The target is a cupin-domain protein from Alphaproteobacteria, annotated as a QdtA sugar 3,4-ketoisomerase. Its binding site consists mostly of helix and loop residues near the end of the chain.

Target sequence: MKKIRKFKLKSYSRFSGKLMPINFDKKFPIKVKRIFFINGKKSKIRGEHAHKKCSQLFIPIHGKMALTIETLNNKKSIILSRSSKTTILVPPKYWCSIKFLEKNSILMVACNKYYDAYDYLESFEEYKEYLRKK

The binder is a 115-residue nanobody, numbered sequentially along its chain, that starts as: QVQLQESGGGLVQAGGSLRLSCAASGSIIGYGKYTWYRQAPGKQREWVATMYLGAPPTYASSVEGRFTLSRDNAKNTVYLQMNSLKPEDTAVYYCNLFIGYTHYWGQGTQVTVSS

The site includes target A117, Y118, E125, E126 and E129 in helices, R34 in a strand, and K52, Y115 and Y120 through S123 in loops. All structures and changes in binding here are computed, and none has been checked by experiment. Every edit is to the incumbent, the best binder so far.

Q: How does Y52R in CDR2 compare with the starting design?

A: It is predicted to bind more tightly and becomes the incumbent. The tyrosine hydrogen-bonds to target D116 and packs on Y118, whereas arginine only grazes target K52 and Y118. The benefit may be indirect: binder A55 leaves target Y118, but binder G32 and K33 engage it, and binder T50 packs on target E126.

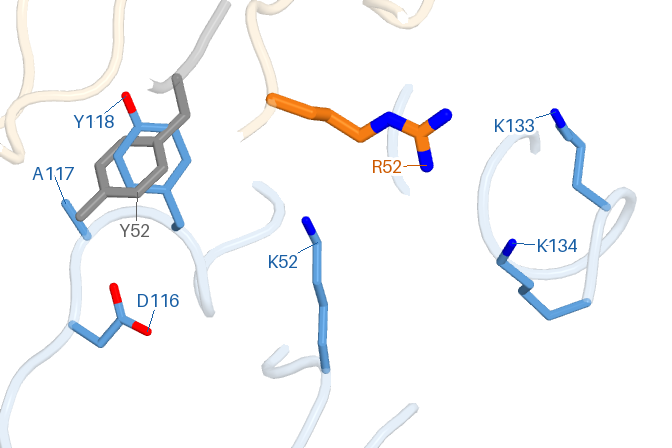
Y52R near target K52, D116 and Y118, with the old side chain gray, the new one orange and target residues blue. These views use one predicted model apiece and draw its polar contacts as dashes; the discussion ignores those that don't recur across predictions.

Q: What follows from L53V+Y59P+I99F+Y101D?

A: Predicted binding is greatly reduced, and no reliable pose emerges. In the incumbent, binder L53 packs on target Y118, while Y59 and I99 make only glancing contacts. Binder Y101 hydrogen-bonds to target R34 and both bonds to and packs on Y115. Losing that ring is a plausible cost, though proline could also distort CDR2.

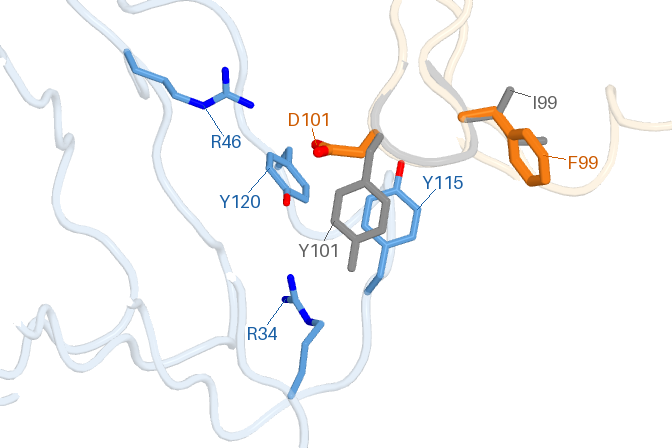
Y101D and I99F laid onto the earlier pose, beside target R34, R46, Y115 and Y120.

Q: How does G32V+L53R+Y59R fare?

A: This mutant ranks far lower and cannot be placed with confidence. Binder G32 and L53 both meet target Y118 in the incumbent, through a backbone hydrogen bond and packing respectively. The edits may disturb that fit, but none can be blamed individually.

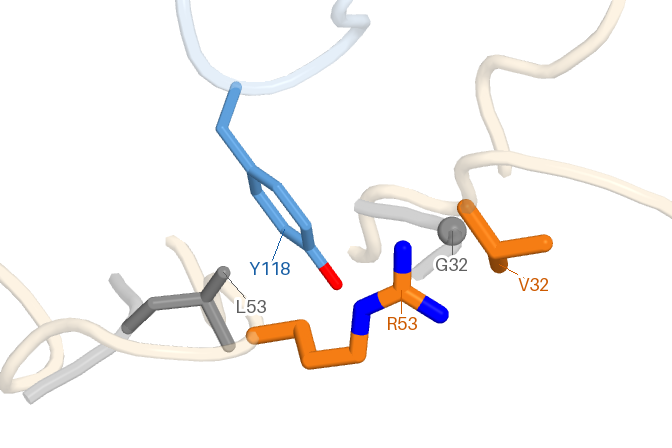
L53R and G32V beside target Y118.

Q: What does K33L in CDR1 do alone?

A: Predicted affinity decreases sharply, leaving no dependable pose. The lysine hydrogen-bonds to the backbone of target A117 and Y120 and packs on A117 and Y118. Leucine's side chain cannot donate those bonds, which probably matters in this version of the binder.

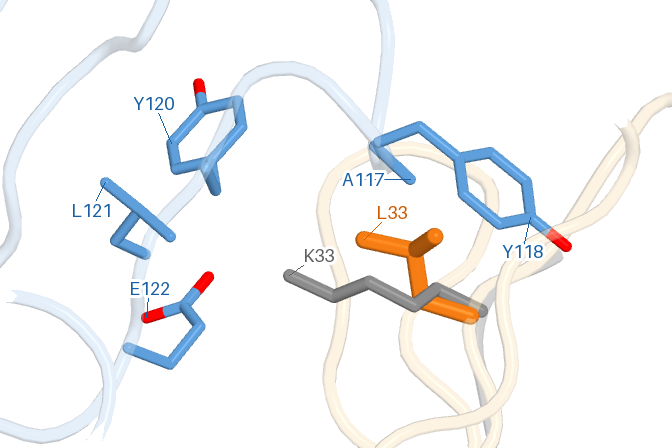
K33L laid onto the earlier pose, near target A117, Y118 and Y120.

Q: And Y31N+K33L+I99Q?

A: Predicted binding is improved, and all three edits are carried forward. Binder N31 packs on target Y118, which the tyrosine only brushed. L33 makes light contacts in place of the lysine's bonds, and Q99, like the isoleucine, just reaches target Y115.

Binder R52 now packs on target Y118 and bonds to its backbone, despite nearing the positive target K52. This may offset the lost lysine bonds and those from binder G32 and T50. The effect of K33L evidently depends on its companions.

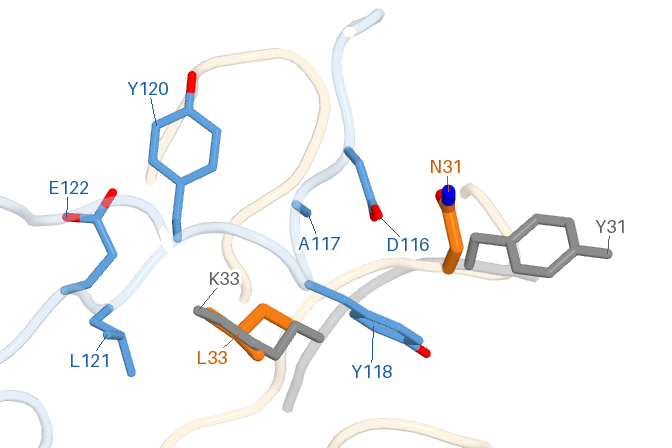
K33L and Y31N near target A117, Y118 and Y120.

Q: Where does G32M+L33Y+R52W+F98W rank?

A: It ranks far lower, with no trustworthy pose. By now binder R52 bonds to the backbone of target Y118 and Y120 and forms a salt bridge with E126, a pairing tryptophan cannot make. Binder F98 packs on target A117, Y120 and E122, which G32 and L33 border or graze. Four larger side chains may also crowd the site.

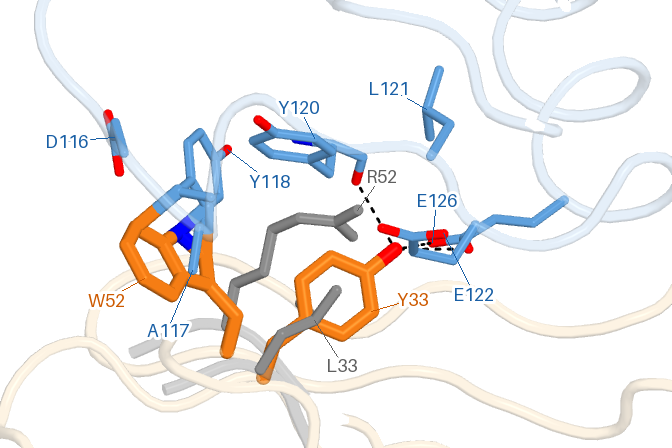
R52W and L33Y near target Y118, Y120 and E126.

Q: What is the outcome of G32S+R52N+G54N+F98K?

A: Predicted binding is essentially unchanged, so the incumbent stays. Binder N52 gives up the arginine's bonds, and position 54 still has no steady contact. However, binder S32 gains a backbone bond to target Y118, and K98 packs on target Y115, Y120 and E122 while forming a salt bridge with E122. Gains and losses appear to cancel.

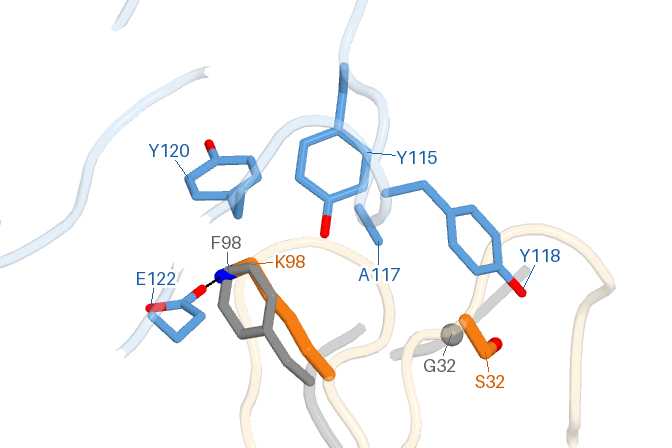
F98K and G32S near target Y115, Y118, Y120 and E122.

Q: What about G32V by itself?

A: The mutant ranks about level and is not kept. Glycine skims target Y118, and valine skims both A117 and Y118. Binder N31 gains a hydrogen bond to target D116 and binder L33 packs more closely, without any net predicted benefit.

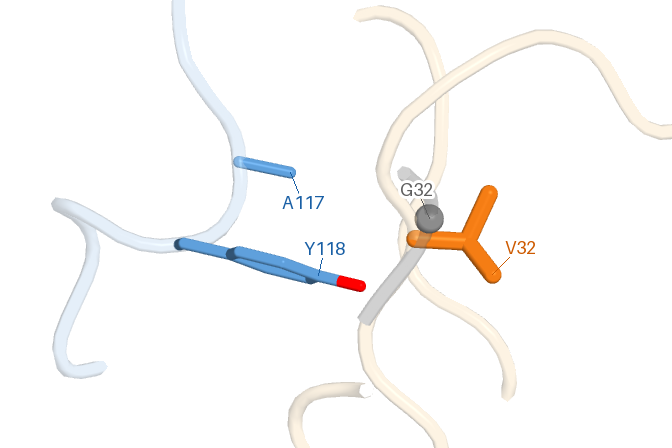
G32V beside target A117 and Y118.

Q: How does Y34R+L53K+A55E+G100D compare?

A: Predicted affinity increases, making this the new incumbent. Binder E55 forms a salt bridge with target K52, where alanine had no steady contact. Binder K53 retains leucine's packing and backbone bond to target Y118, and D100 retains glycine's backbone bond to target Y115. Binder position 34 has no stable contact before or after. The new charge pair is the likeliest explanation, although it is not tested alone.

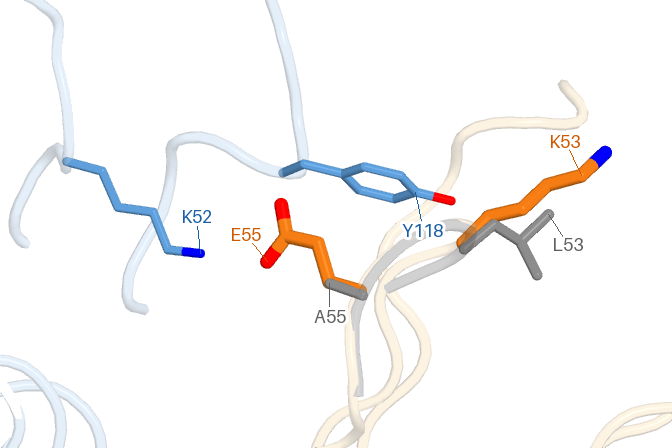
L53K and A55E near target K52 and Y118.

Q: What happens with G32V+P57N+F98L?

A: It is predicted to bind much more weakly, and its pose is uncertain. Binder G32 and P57 have little or no contact in the incumbent. Suspicion therefore falls on F98L, which removes the ring lying against target A117, Y120 and E122.

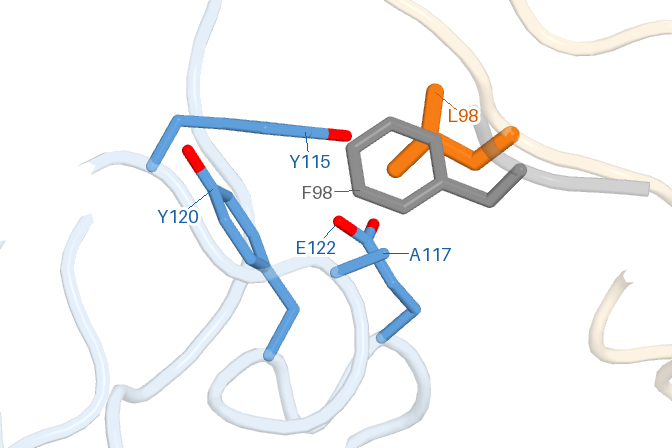
F98L laid onto the earlier pose, near target A117, Y120 and E122.

Q: What does G32K+L33F+D100G do?

A: Predicted binding is strongly reduced, and the pose shifts. Binder K32 finds no steady partner, the previously light contact at 33 becomes packing on target A117 and E122, and the backbone bond at 100 moves from target Y115 to R46. Binder R52 loses its hold on target Y118, and binder F98 leaves target A117 for G47 and H49. The bulkier CDR1 may force this displacement.

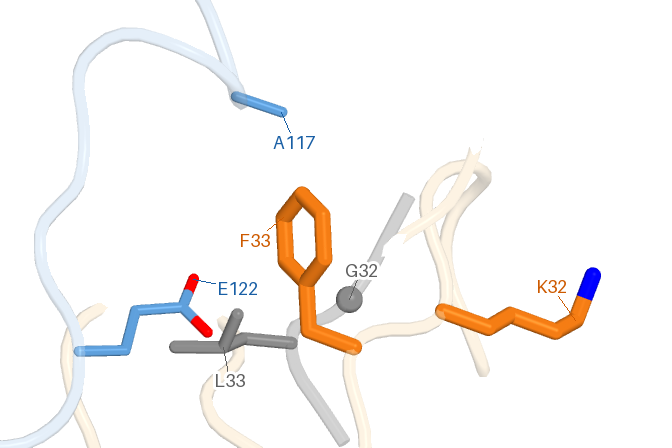
L33F and G32K near target A117 and E122, with the old binder laid onto the new pose.

Q: How does G32V alone fare on the present incumbent?

A: Predicted affinity holds about steady, and the edit is left behind. Valine again adds only a light touch on target A117. Binder G30 and N31 gain bonds to target Y118 and D116 respectively, while binder K53 loses its bond to Y118. Valine thus seems an unlikely sole cause of the earlier declines.

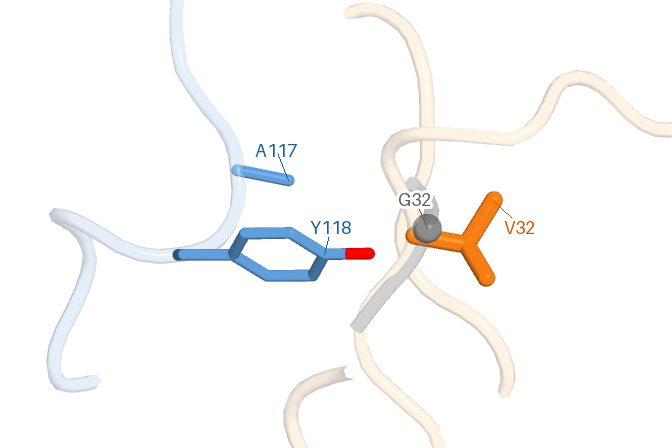
G32V next to target A117 and Y118.

Q: What is the result of N31I+L33M+R52I+K53I?

A: The mutant ranks much lower. Binder M33 packs on target A117 and Y118 more fully than leucine does, but I31 loses contact. I52 and I53 still pack on target Y118, yet the hydrogen bonds from both positions and the salt bridge to target E126 disappear. Hydrophobic packing seems a poor substitute for these polar contacts.

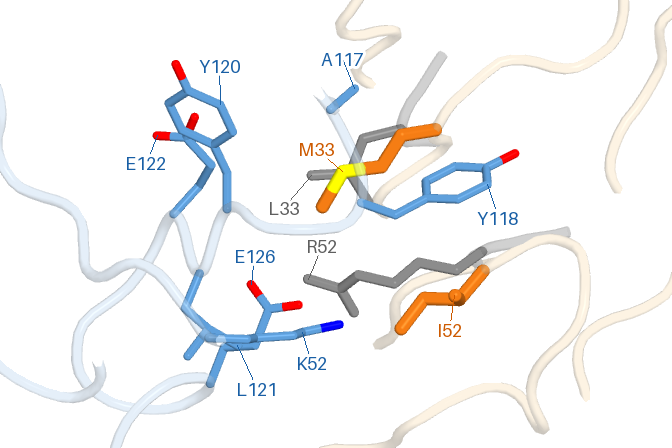
R52I and L33M near target Y118, Y120 and E126.

Q: What does F98L in CDR3 do alone?

A: Predicted affinity decreases steeply, and no convincing pose remains. Leucine is hydrophobic too, but it probably cannot cover target A117, Y120 and E122 as the flat ring does. The lysine tolerated here, alongside other edits, has longer reach and a charge that complements E122.

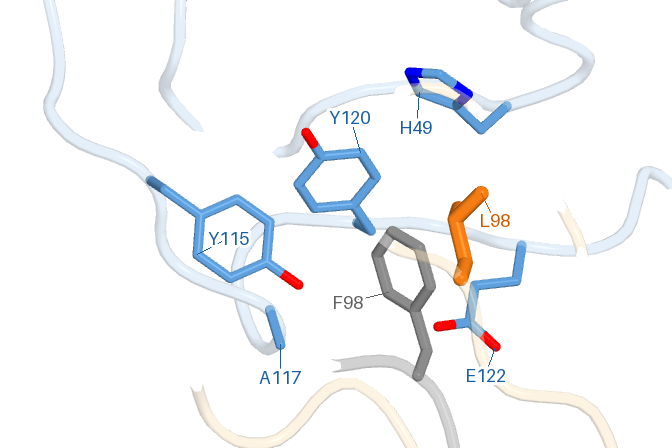
F98L near target A117, Y120 and E122.

Q: How does K53Q+F98Y+Y101L perform?

A: It is predicted to bind far more weakly. Binder Q53 still packs on target Y118 but loses the backbone bond, and Y98 keeps target Y120 and E122 but leaves A117. Binder L101 loses the tyrosine's contacts with target R34 and Y115, and binder H103 loses its bond to target E122. A loosened CDR3 is the probable cost.

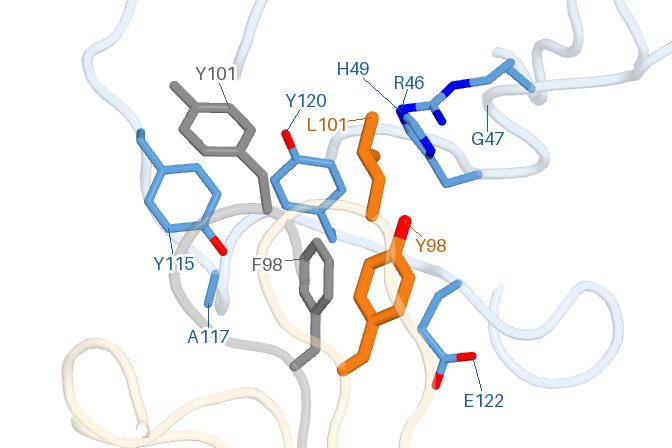
F98Y and Y101L near target Y115, A117, Y120 and E122.

The best design overall carries Y31N+K33L+Y34R+Y52R+L53K+A55E+I99Q+G100D. It ranks far higher than the start, and its interface is predicted with confidence.

Final sequence: QVQLQESGGGLVQAGGSLRLSCAASGSIIGNGLRTWYRQAPGKQREWVATMRKGEPPTYASSVEGRFTLSRDNAKNTVYLQMNSLKPEDTAVYYCNLFQDYTHYWGQGTQVTVSS

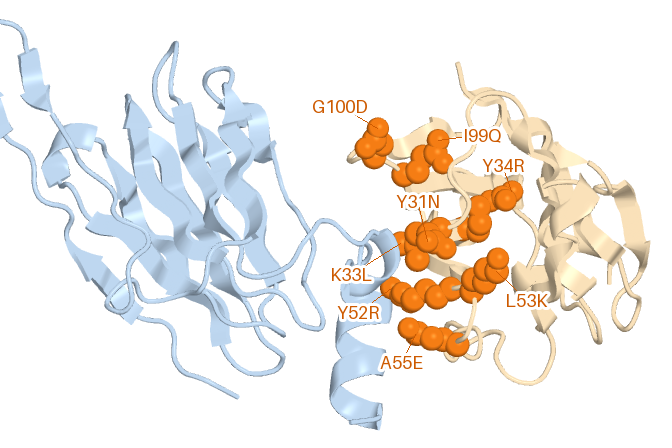
The final complex, with the target pale blue, the binder pale orange and side chains that differ from the start as orange spheres.

For this target, the predictions favor a CDR3 with phenylalanine at 98 against target A117, Y120 and E122, and tyrosine at 101 reaching target R34 and Y115. In CDR2 they favor arginine at 52, bonding to the target backbone and E126, a residue at 53 that packs on target Y118, and glutamate at 55 opposite target K52. Binder N31 adds packing on target Y118, while binder W47, T50, T58 and H103 support the interface along the acidic stretch from target E122 to E126.

The clearest things to avoid are leucine at 98 and K33L without its accompanying edits. On evidence from combined edits only, the predictions also disfavor large side chains at 32 and 33 together, hydrophobic replacements for R52, and loss of the tyrosine at 101.